Mutations in a nanobody against the flagellar assembly factor FliW

The target is FliW, a bacterial protein that helps control flagellin production. The sequence used here may be only one domain of it.

Target sequence: MNTATVKNIAPSTGFDTTRFGRLEVTEDRVISFVQGMPGFERLKRFILIDHDQEGVFKWLQAVDDPAVAFLLTDPTSFKPGYTVPIRKGEIEGLGAENADSLITLVMVCVSQGAKQLSLNLKGPVVFNADNMRAVQCVIDRDDYPSNFPVKI

The binder is a nanobody, a single antibody domain that recognizes its target mainly through three loops, CDR1 to CDR3. Residues in both chains are numbered sequentially from the first one shown.

Starting nanobody sequence: QVQLQESGGGLVQAGGSLRLSCAASGGITSRDVMGWFRQAPGKEREFVAASDESSGIKYYADSVRGRFTISRDNAKNTVYLEMNSLKPEDTAVYYCAAARKPSSLLGLPEAWDFWGQGTQVTVSS

The structures and rankings below are all computed, not measured, so every effect on binding is a forecast that the bench has yet to check.

The site on FliW combines strands, loops and one helical residue. One strand runs from target Arg22 to Thr26, and another supplies target Leu48, Ile49 and Asp50. Loops add target Phe20 and the stretch His51 to Gln53, and target Arg29 sits in a helix. The surface is mixed: greasy at Phe20, Leu23 and Val25, acidic at Glu24, Asp50 and Asp52, and basic at Arg22 and Arg29.

The starting nanobody uses two loops. In CDR2 and just after it, binder Gly56, Lys58 and Tyr60 pair backbone to backbone with target Thr26, Glu24 and Arg22, while binder Ile57 and Tyr59 rest their side chains on target Val25 and Leu23. Framework residue Arg65 of the binder forms a salt bridge with target Asp16. CDR3 covers the loop around target Asp50 to Gln53. Each mutant below is compared with the best design so far, which at the outset is the starting nanobody.

1. The first edit is Ser104 to Gly, in CDR3. Ser104 packs against target Phe20, pairs through its backbone with target Asp50 and His51, and uses its side chain to hydrogen-bond the backbone of His51. The mutant is predicted to be severely damaging, and the starting nanobody remains the best design so far. The model cannot place the mutant reliably, so there are no new contacts to read. Losing the serine's polar side chain may contribute.

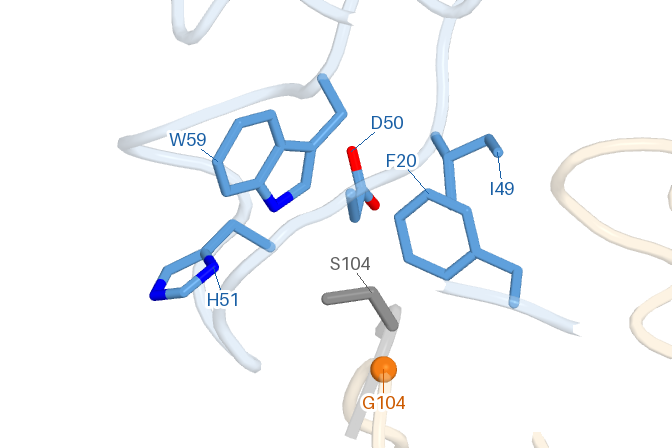
Close-up of Ser104 to Gly with target residues Phe20, Ile49, Asp50, His51 and Trp59; the old side chain is gray, the new one orange and the target blue. In every panel, a dashed line is a polar contact in that particular model; only those that persist from model to model count as bonds in the text.

2. Two residues earlier in CDR3, the edit is Pro102 to Thr. Pro102 lies at the rim of the interface, only lightly touching target Asp50, Asp52 and Gln53. This mutant is predicted to be damaging, and the best design so far is unchanged. Thr102 makes the same light contacts with the same three residues, so the contacts do not explain the loss.

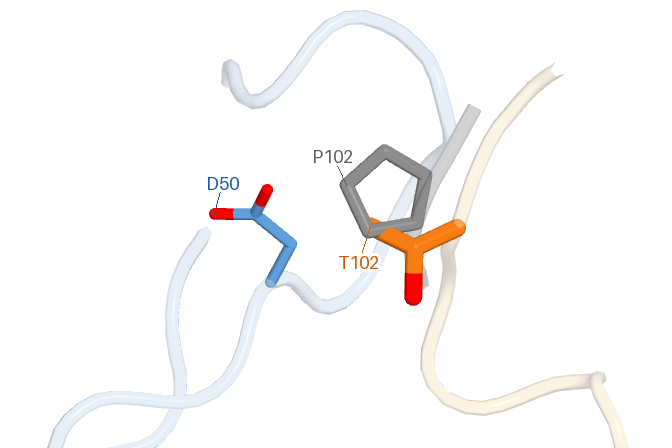
Close-up of Pro102 to Thr with target residue Asp50.

3. The next edit moves to CDR2: Ser55 to His. Ser55 gives target Arg29 a hydrogen bond from its backbone. The change is predicted to be advantageous, and the mutant becomes the best design so far. His55 sits loosely beside target Arg29 and Asp50, without the earlier hydrogen bond. A larger polar ring that can carry some positive charge may suit the neighborhood of Asp50, though such light contacts explain the gain only in part.

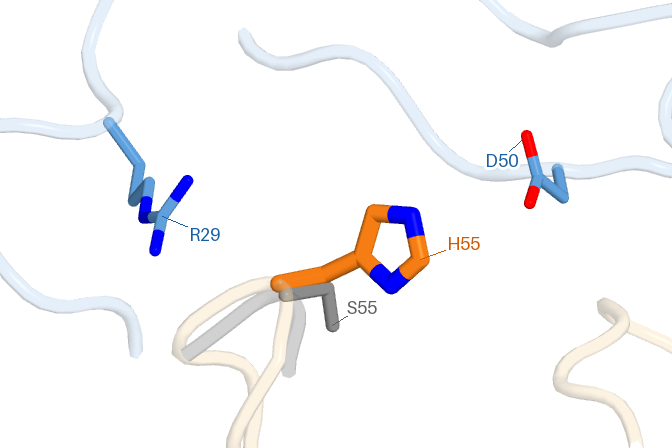
Close-up of Ser55 to His with target residues Arg29 and Asp50.

4. With His55 in place, the edit is Ser104 to Asp. Ser104 still packs on target Phe20, pairs by backbone with target Asp50 and His51, and hydrogen-bonds the His51 backbone through its side chain. Asp104 is predicted to be damaging, so the His55 design stays the best so far. The new residue packs on target Phe20 and His51 and hydrogen-bonds to His51 and Trp59, but the backbone pairing with Asp50 is gone. A likely reason is charge: an acid here sits close to the target's own Asp50.

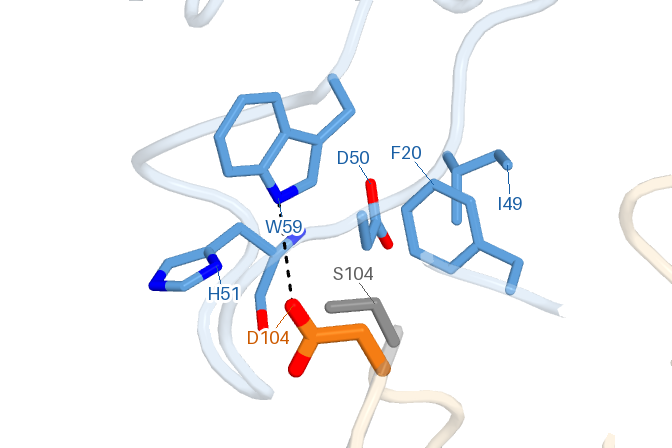
Close-up of Ser104 to Asp with target residues Phe20, Ile49, Asp50, His51 and Trp59.

5. Ser104 to Gly is now tried again, this time alongside His55. The serine's contacts are those just described, with target Phe20, Asp50 and His51. On this background the edit is predicted to be advantageous, and the mutant becomes the best design so far. Gly104 keeps only the backbone pairing with target Asp50, while the neighboring binder Leu105 now packs on target Asp52. Glycine's small size may let the loop settle better. Why the same edit fares so differently without His55 is not clear from the contacts; the unreliable placement in that earlier mutant makes its result harder to interpret.

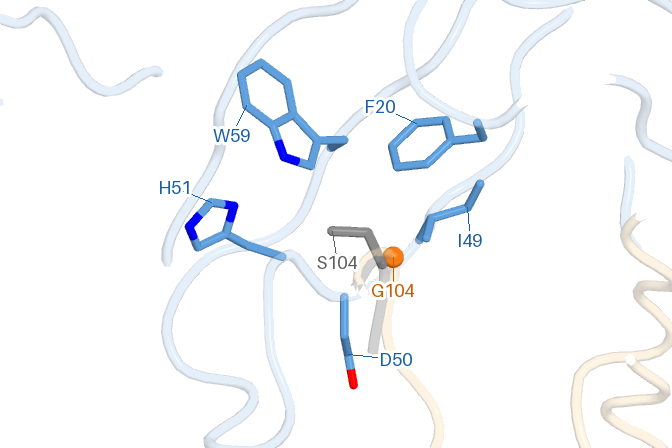
Close-up of Ser104 to Gly, made alongside His55, with target residues Phe20, Ile49, Asp50, His51 and Trp59.

6. Near the start of CDR3, the edit is Lys101 to Tyr. Lys101 packs on target Gln53, and in the starting nanobody it also forms a salt bridge with target Glu54. The mutant is predicted to be severely damaging, and the design with His55 and Gly104 remains the best so far. No trustworthy placement emerges for Tyr101. The likeliest loss is the positive charge, which suits a region containing target Asp52 and Glu54.

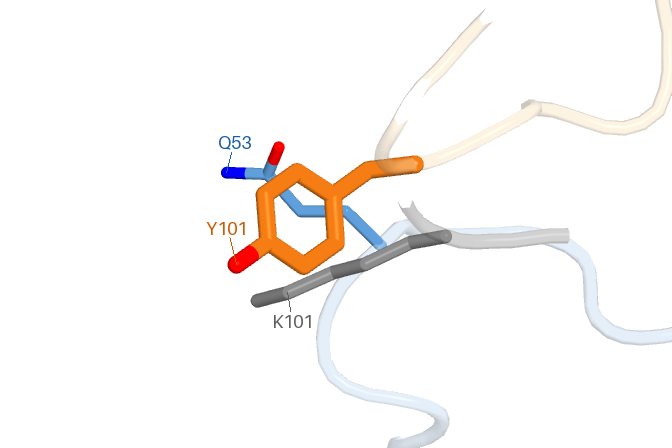
Close-up of Lys101 to Tyr with target residue Gln53.

7. Back in CDR2, the edit is Ser54 to Asp. Ser54 makes only slight contact with target Arg29 in the best design so far. The mutant is predicted to be damaging and is not carried forward. Asp54 does gain a hydrogen bond from its backbone to Arg29, but binder Leu105 no longer packs on target Asp52. An acid beside an arginine looks sensible on paper, and the contacts do not fully explain why it fails to help here.

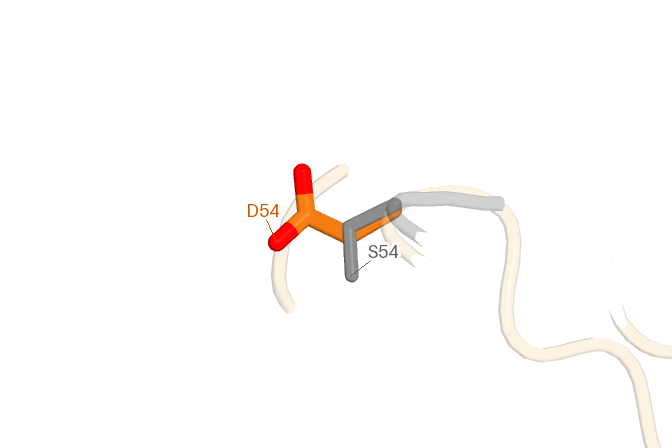
Close-up of Ser54 to Asp; no target residue is close enough to be drawn.

8. The edit Tyr59 to Phe removes a single hydroxyl group at the end of CDR2. Tyr59 packs on target Leu23. The mutant is predicted to be severely damaging, leaving the best design so far as it was. Phe59 packs on both target Phe20 and Leu23, so greasy contact is not what is missing, although binder Leu105 loses its contact with target Asp52. The tyrosine's polar hydroxyl probably matters, even though no hydrogen bond from it is seen.

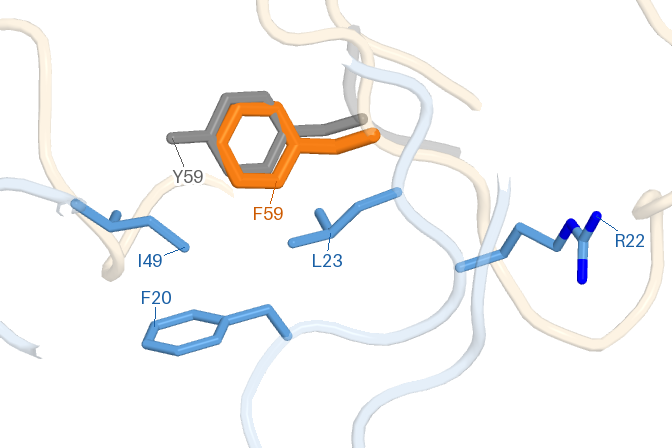
Close-up of Tyr59 to Phe with target residues Phe20, Arg22, Leu23 and Ile49.

9. A second edit at position 101 is Lys101 to Leu. The lysine packs on target Gln53, as before. Leu101 is predicted to be severely damaging, and the best design so far does not change. Again the model gives no dependable placement. Leucine and tyrosine differ in shape but both lack the lysine's positive charge, which strengthens the inference that charge is what this position needs.

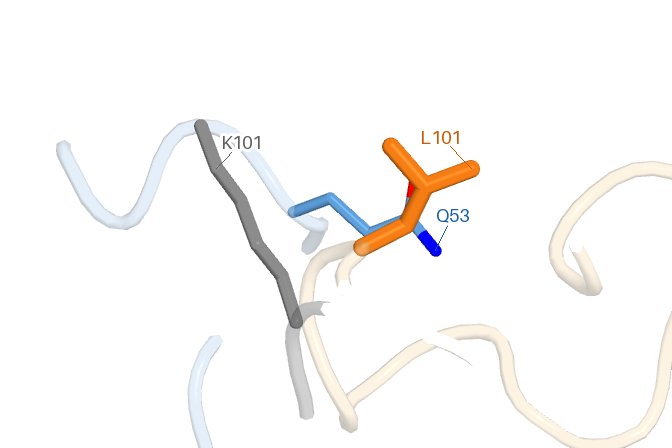
Close-up of Lys101 to Leu, the mutant laid onto the earlier design's pose, with target residue Gln53.

10. The edit Ile57 to Pro falls in the middle of the CDR2 stretch that pairs with the target strand. Ile57 packs on target Val25, between binder Gly56 and Lys58, which both hydrogen-bond through their backbones. The mutant is predicted to be severely damaging and is set aside. Its placement is too uncertain to yield contacts. Proline is rigid and has no backbone N-H, so it probably disturbs the extended backbone around it.

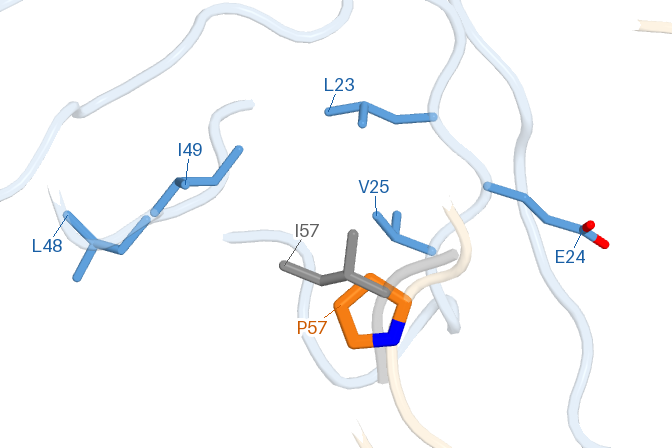
Close-up of Ile57 to Pro, the mutant laid onto the earlier design's pose, with target residues Leu23, Glu24, Val25, Leu48 and Ile49.

11. Position 59 is changed once more, with the edit Tyr59 to Met. The tyrosine packs on target Leu23. Met59 is predicted to be severely damaging, so Tyr59 stays in the best design so far. The model finds no convincing placement. Methionine is greasy and flexible but, like phenylalanine, has no hydroxyl, which again points to a need for tyrosine's polar end.

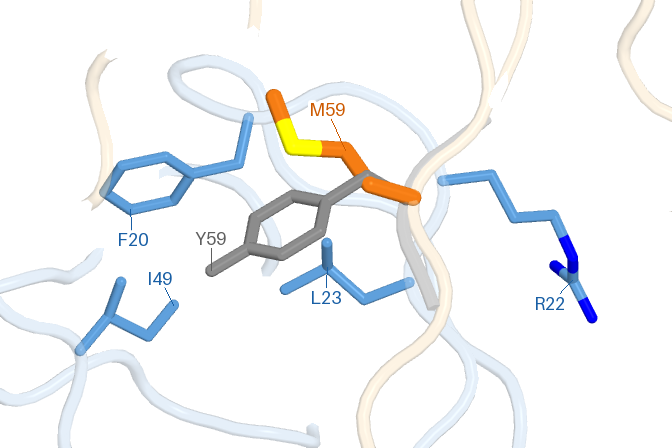
Close-up of Tyr59 to Met with target residues Phe20, Arg22, Leu23 and Ile49.

12. The edit Pro102 to Ala returns to the rim of CDR3. Pro102 lightly touches target Asp50, Asp52 and Gln53. This one is predicted to be advantageous, and the best design so far now carries His55, Gly104 and Ala102. Ala102 keeps slight contact with Asp50 and Asp52, while the adjacent binder Ser103 now packs on Asp50. Alanine is smaller than either proline or threonine, which may let Ser103 sit closer, though the threonine mutant was judged on a different background.

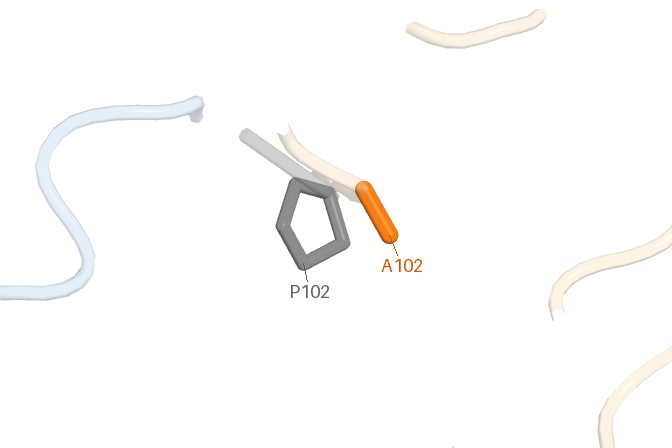
Close-up of Pro102 to Ala; no target residue is close enough to be drawn.

13. In CDR2, the edit is Ser54 to Tyr. Ser54 hydrogen-bonds to target Arg29 through its backbone. The mutant is predicted to be tolerated, with essentially no change, and the best design so far is kept. Tyr54 preserves the same backbone hydrogen bond. Because the backbone makes this contact, the side chain may matter little, provided it is not an acid like the damaging Asp54.

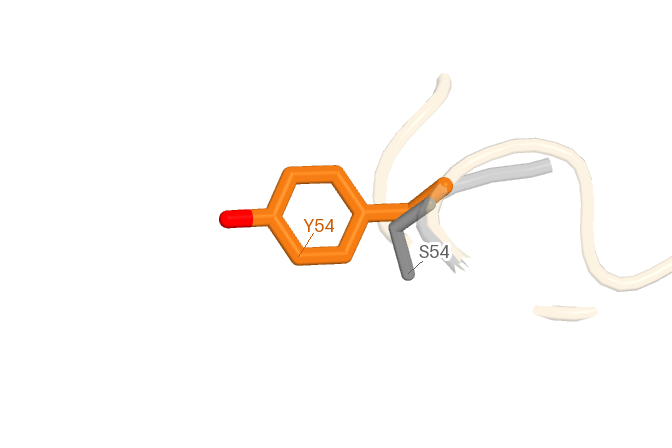
Close-up of Ser54 to Tyr; no target residue is close enough to be drawn.

14. Late in CDR3, the edit is Ala111 to Met. Ala111 has only a glancing contact with target Gln53. The change is predicted to be tolerated, neither helping nor hurting noticeably, and the best design so far stands. Met111 packs on Gln53 and also hydrogen-bonds to it through its backbone. Greasy methionine against a polar glutamine may be a weak match, which would explain why extra contact brings no gain.

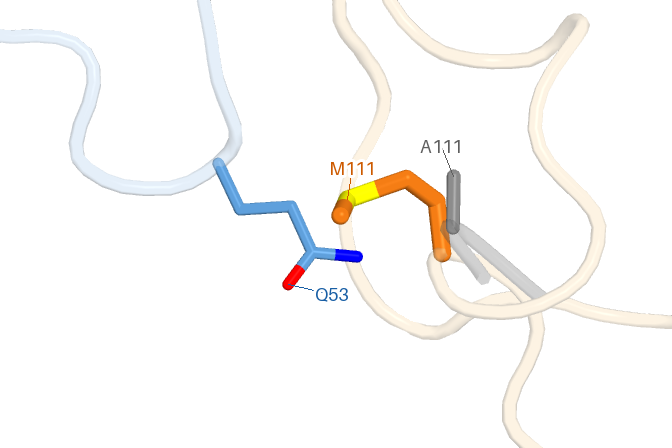
Close-up of Ala111 to Met with target residue Gln53.

15. The edit Gly104 to Ser restores the original residue at position 104 while keeping His55 and Ala102. Gly104 pairs by backbone with target Asp50. The reversal is predicted to be damaging, and Gly104 is retained. Ser104 regains its old set of contacts: packing on target Phe20 and His51, backbone pairing with Asp50 and His51, and a side-chain hydrogen bond to the His51 backbone. More contacts thus accompany a poorer ranking. Glycine's small size again seems to suit the loop once His55 is present.

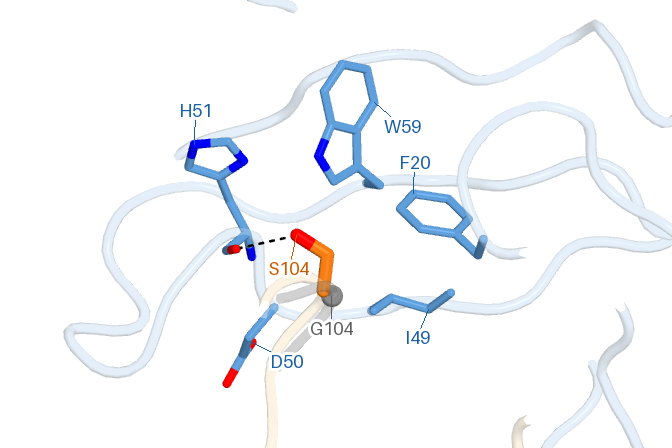
Close-up of Gly104 to Ser with target residues Phe20, Ile49, Asp50, His51 and Trp59.

16. The edit Lys58 to Trp changes a CDR2 side chain whose backbone pairs with target Glu24 and which also packs on that residue. The mutant is predicted to be tolerated, about level with the best design so far, which is not replaced. Trp58 keeps the pairing and packs on both Glu24 and target Thr26. Binder Ile57 gains contact with target Arg29, but binder Ser54 loses its hydrogen bond there. The larger surface of tryptophan may roughly offset the loss of a positive charge beside Glu24.

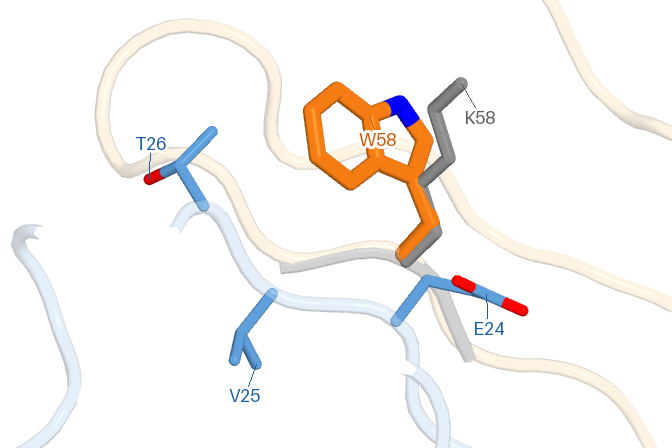
Close-up of Lys58 to Trp with target residues Glu24, Val25 and Thr26.

17. At position 57 the edit is Ile57 to Arg. The isoleucine packs on target Val25. Arg57 is predicted to be severely damaging, and Ile57 remains in the best design so far. No reliable placement is found, so the contacts cannot be compared. A charged side chain is a poor partner for greasy Val25, which probably accounts for at least part of the loss.

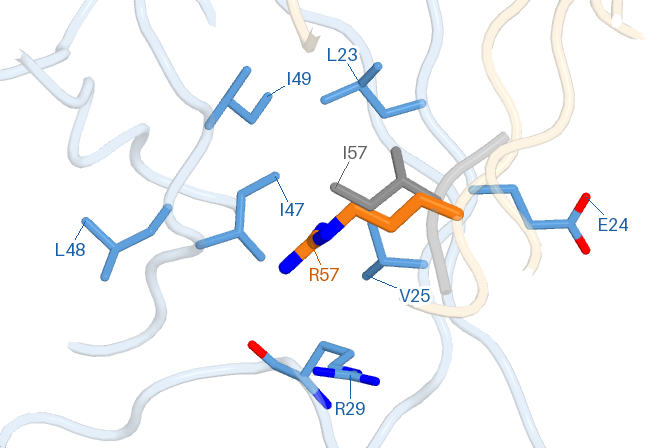
Close-up of Ile57 to Arg, the mutant laid onto the earlier design's pose, with target residues Leu23, Glu24, Val25, Arg29, Ile47, Leu48 and Ile49.

18. The edit Leu105 to Met swaps one greasy CDR3 side chain for another. Leu105 packs on target Asp52. The mutant is predicted to be tolerated, with no real difference, and the best design so far is unchanged. Met105 packs on target His51 as well as Asp52. The two side chains are similar in size and polarity, which fits the neutral result.

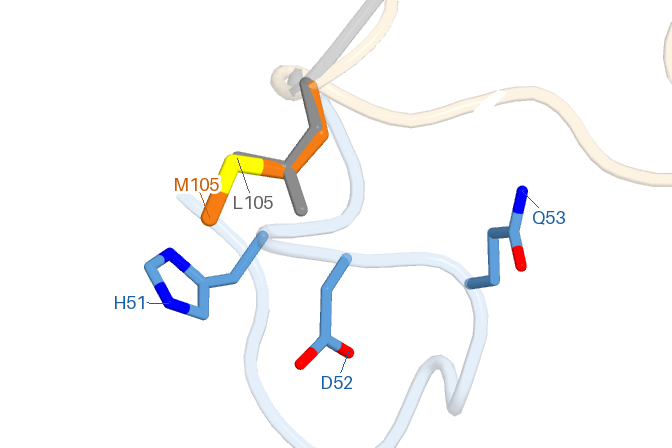
Close-up of Leu105 to Met with target residues His51, Asp52 and Gln53.

The best design overall is therefore the starting nanobody with three edits: Ser55 to His, Ser104 to Gly and Pro102 to Ala.

Final nanobody sequence: QVQLQESGGGLVQAGGSLRLSCAASGGITSRDVMGWFRQAPGKEREFVAASDESHGIKYYADSVRGRFTISRDNAKNTVYLEMNSLKPEDTAVYYCAAARKASGLLGLPEAWDFWGQGTQVTVSS

Together these edits are predicted to be strongly advantageous over the start, and the model is confident of the final interface. The CDR2 pairing with target Arg22, Glu24 and Thr26 is intact, and His55 now hydrogen-bonds to target Arg29 through its backbone. In CDR3, binder Ser103, Gly104 and Leu105 gather around target Asp50 and Asp52.

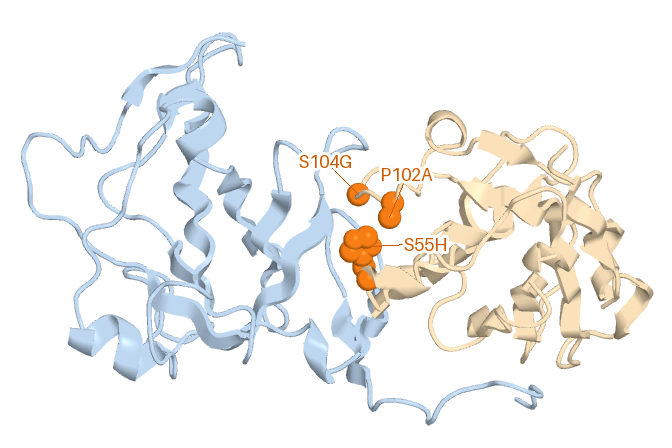
The whole final complex, with the target in pale blue, the binder in pale orange and the side chains that differ from the start as orange spheres.

What this target wants from a binder

The predictions favor a CDR2 strand that lies along target Arg22 to Thr26 and keeps its backbone pairing. Within it, position 57 calls for a greasy side chain against target Val25; both proline and arginine are severely damaging there. Position 59 calls for tyrosine, since neither phenylalanine nor methionine can replace it. Position 55 favors histidine over serine, on the evidence of one trial.

In CDR3, position 101 needs its lysine, probably for the positive charge near the target's acidic loop. Position 104 favors glycine when His55 is present, though without His55 the same edit looked severely damaging, so the lesson depends on context. Position 102 favors alanine, with the caution that threonine was tried only in the starting nanobody.

Other positions are more forgiving. Tyrosine at 54, tryptophan at 58, methionine at 105 and methionine at 111 all leave the prediction about where it was. The salt bridge from binder Arg65 to target Asp16 persists throughout the design but was never tested by an edit.

The predictions advise against adding acids at positions 54 and 104, and against removing the positive charge at 101. They also warn against counting contacts: Ser104 touches more of the target than Gly104, and Met111 more than Ala111, yet neither is predicted to bind better in the final design.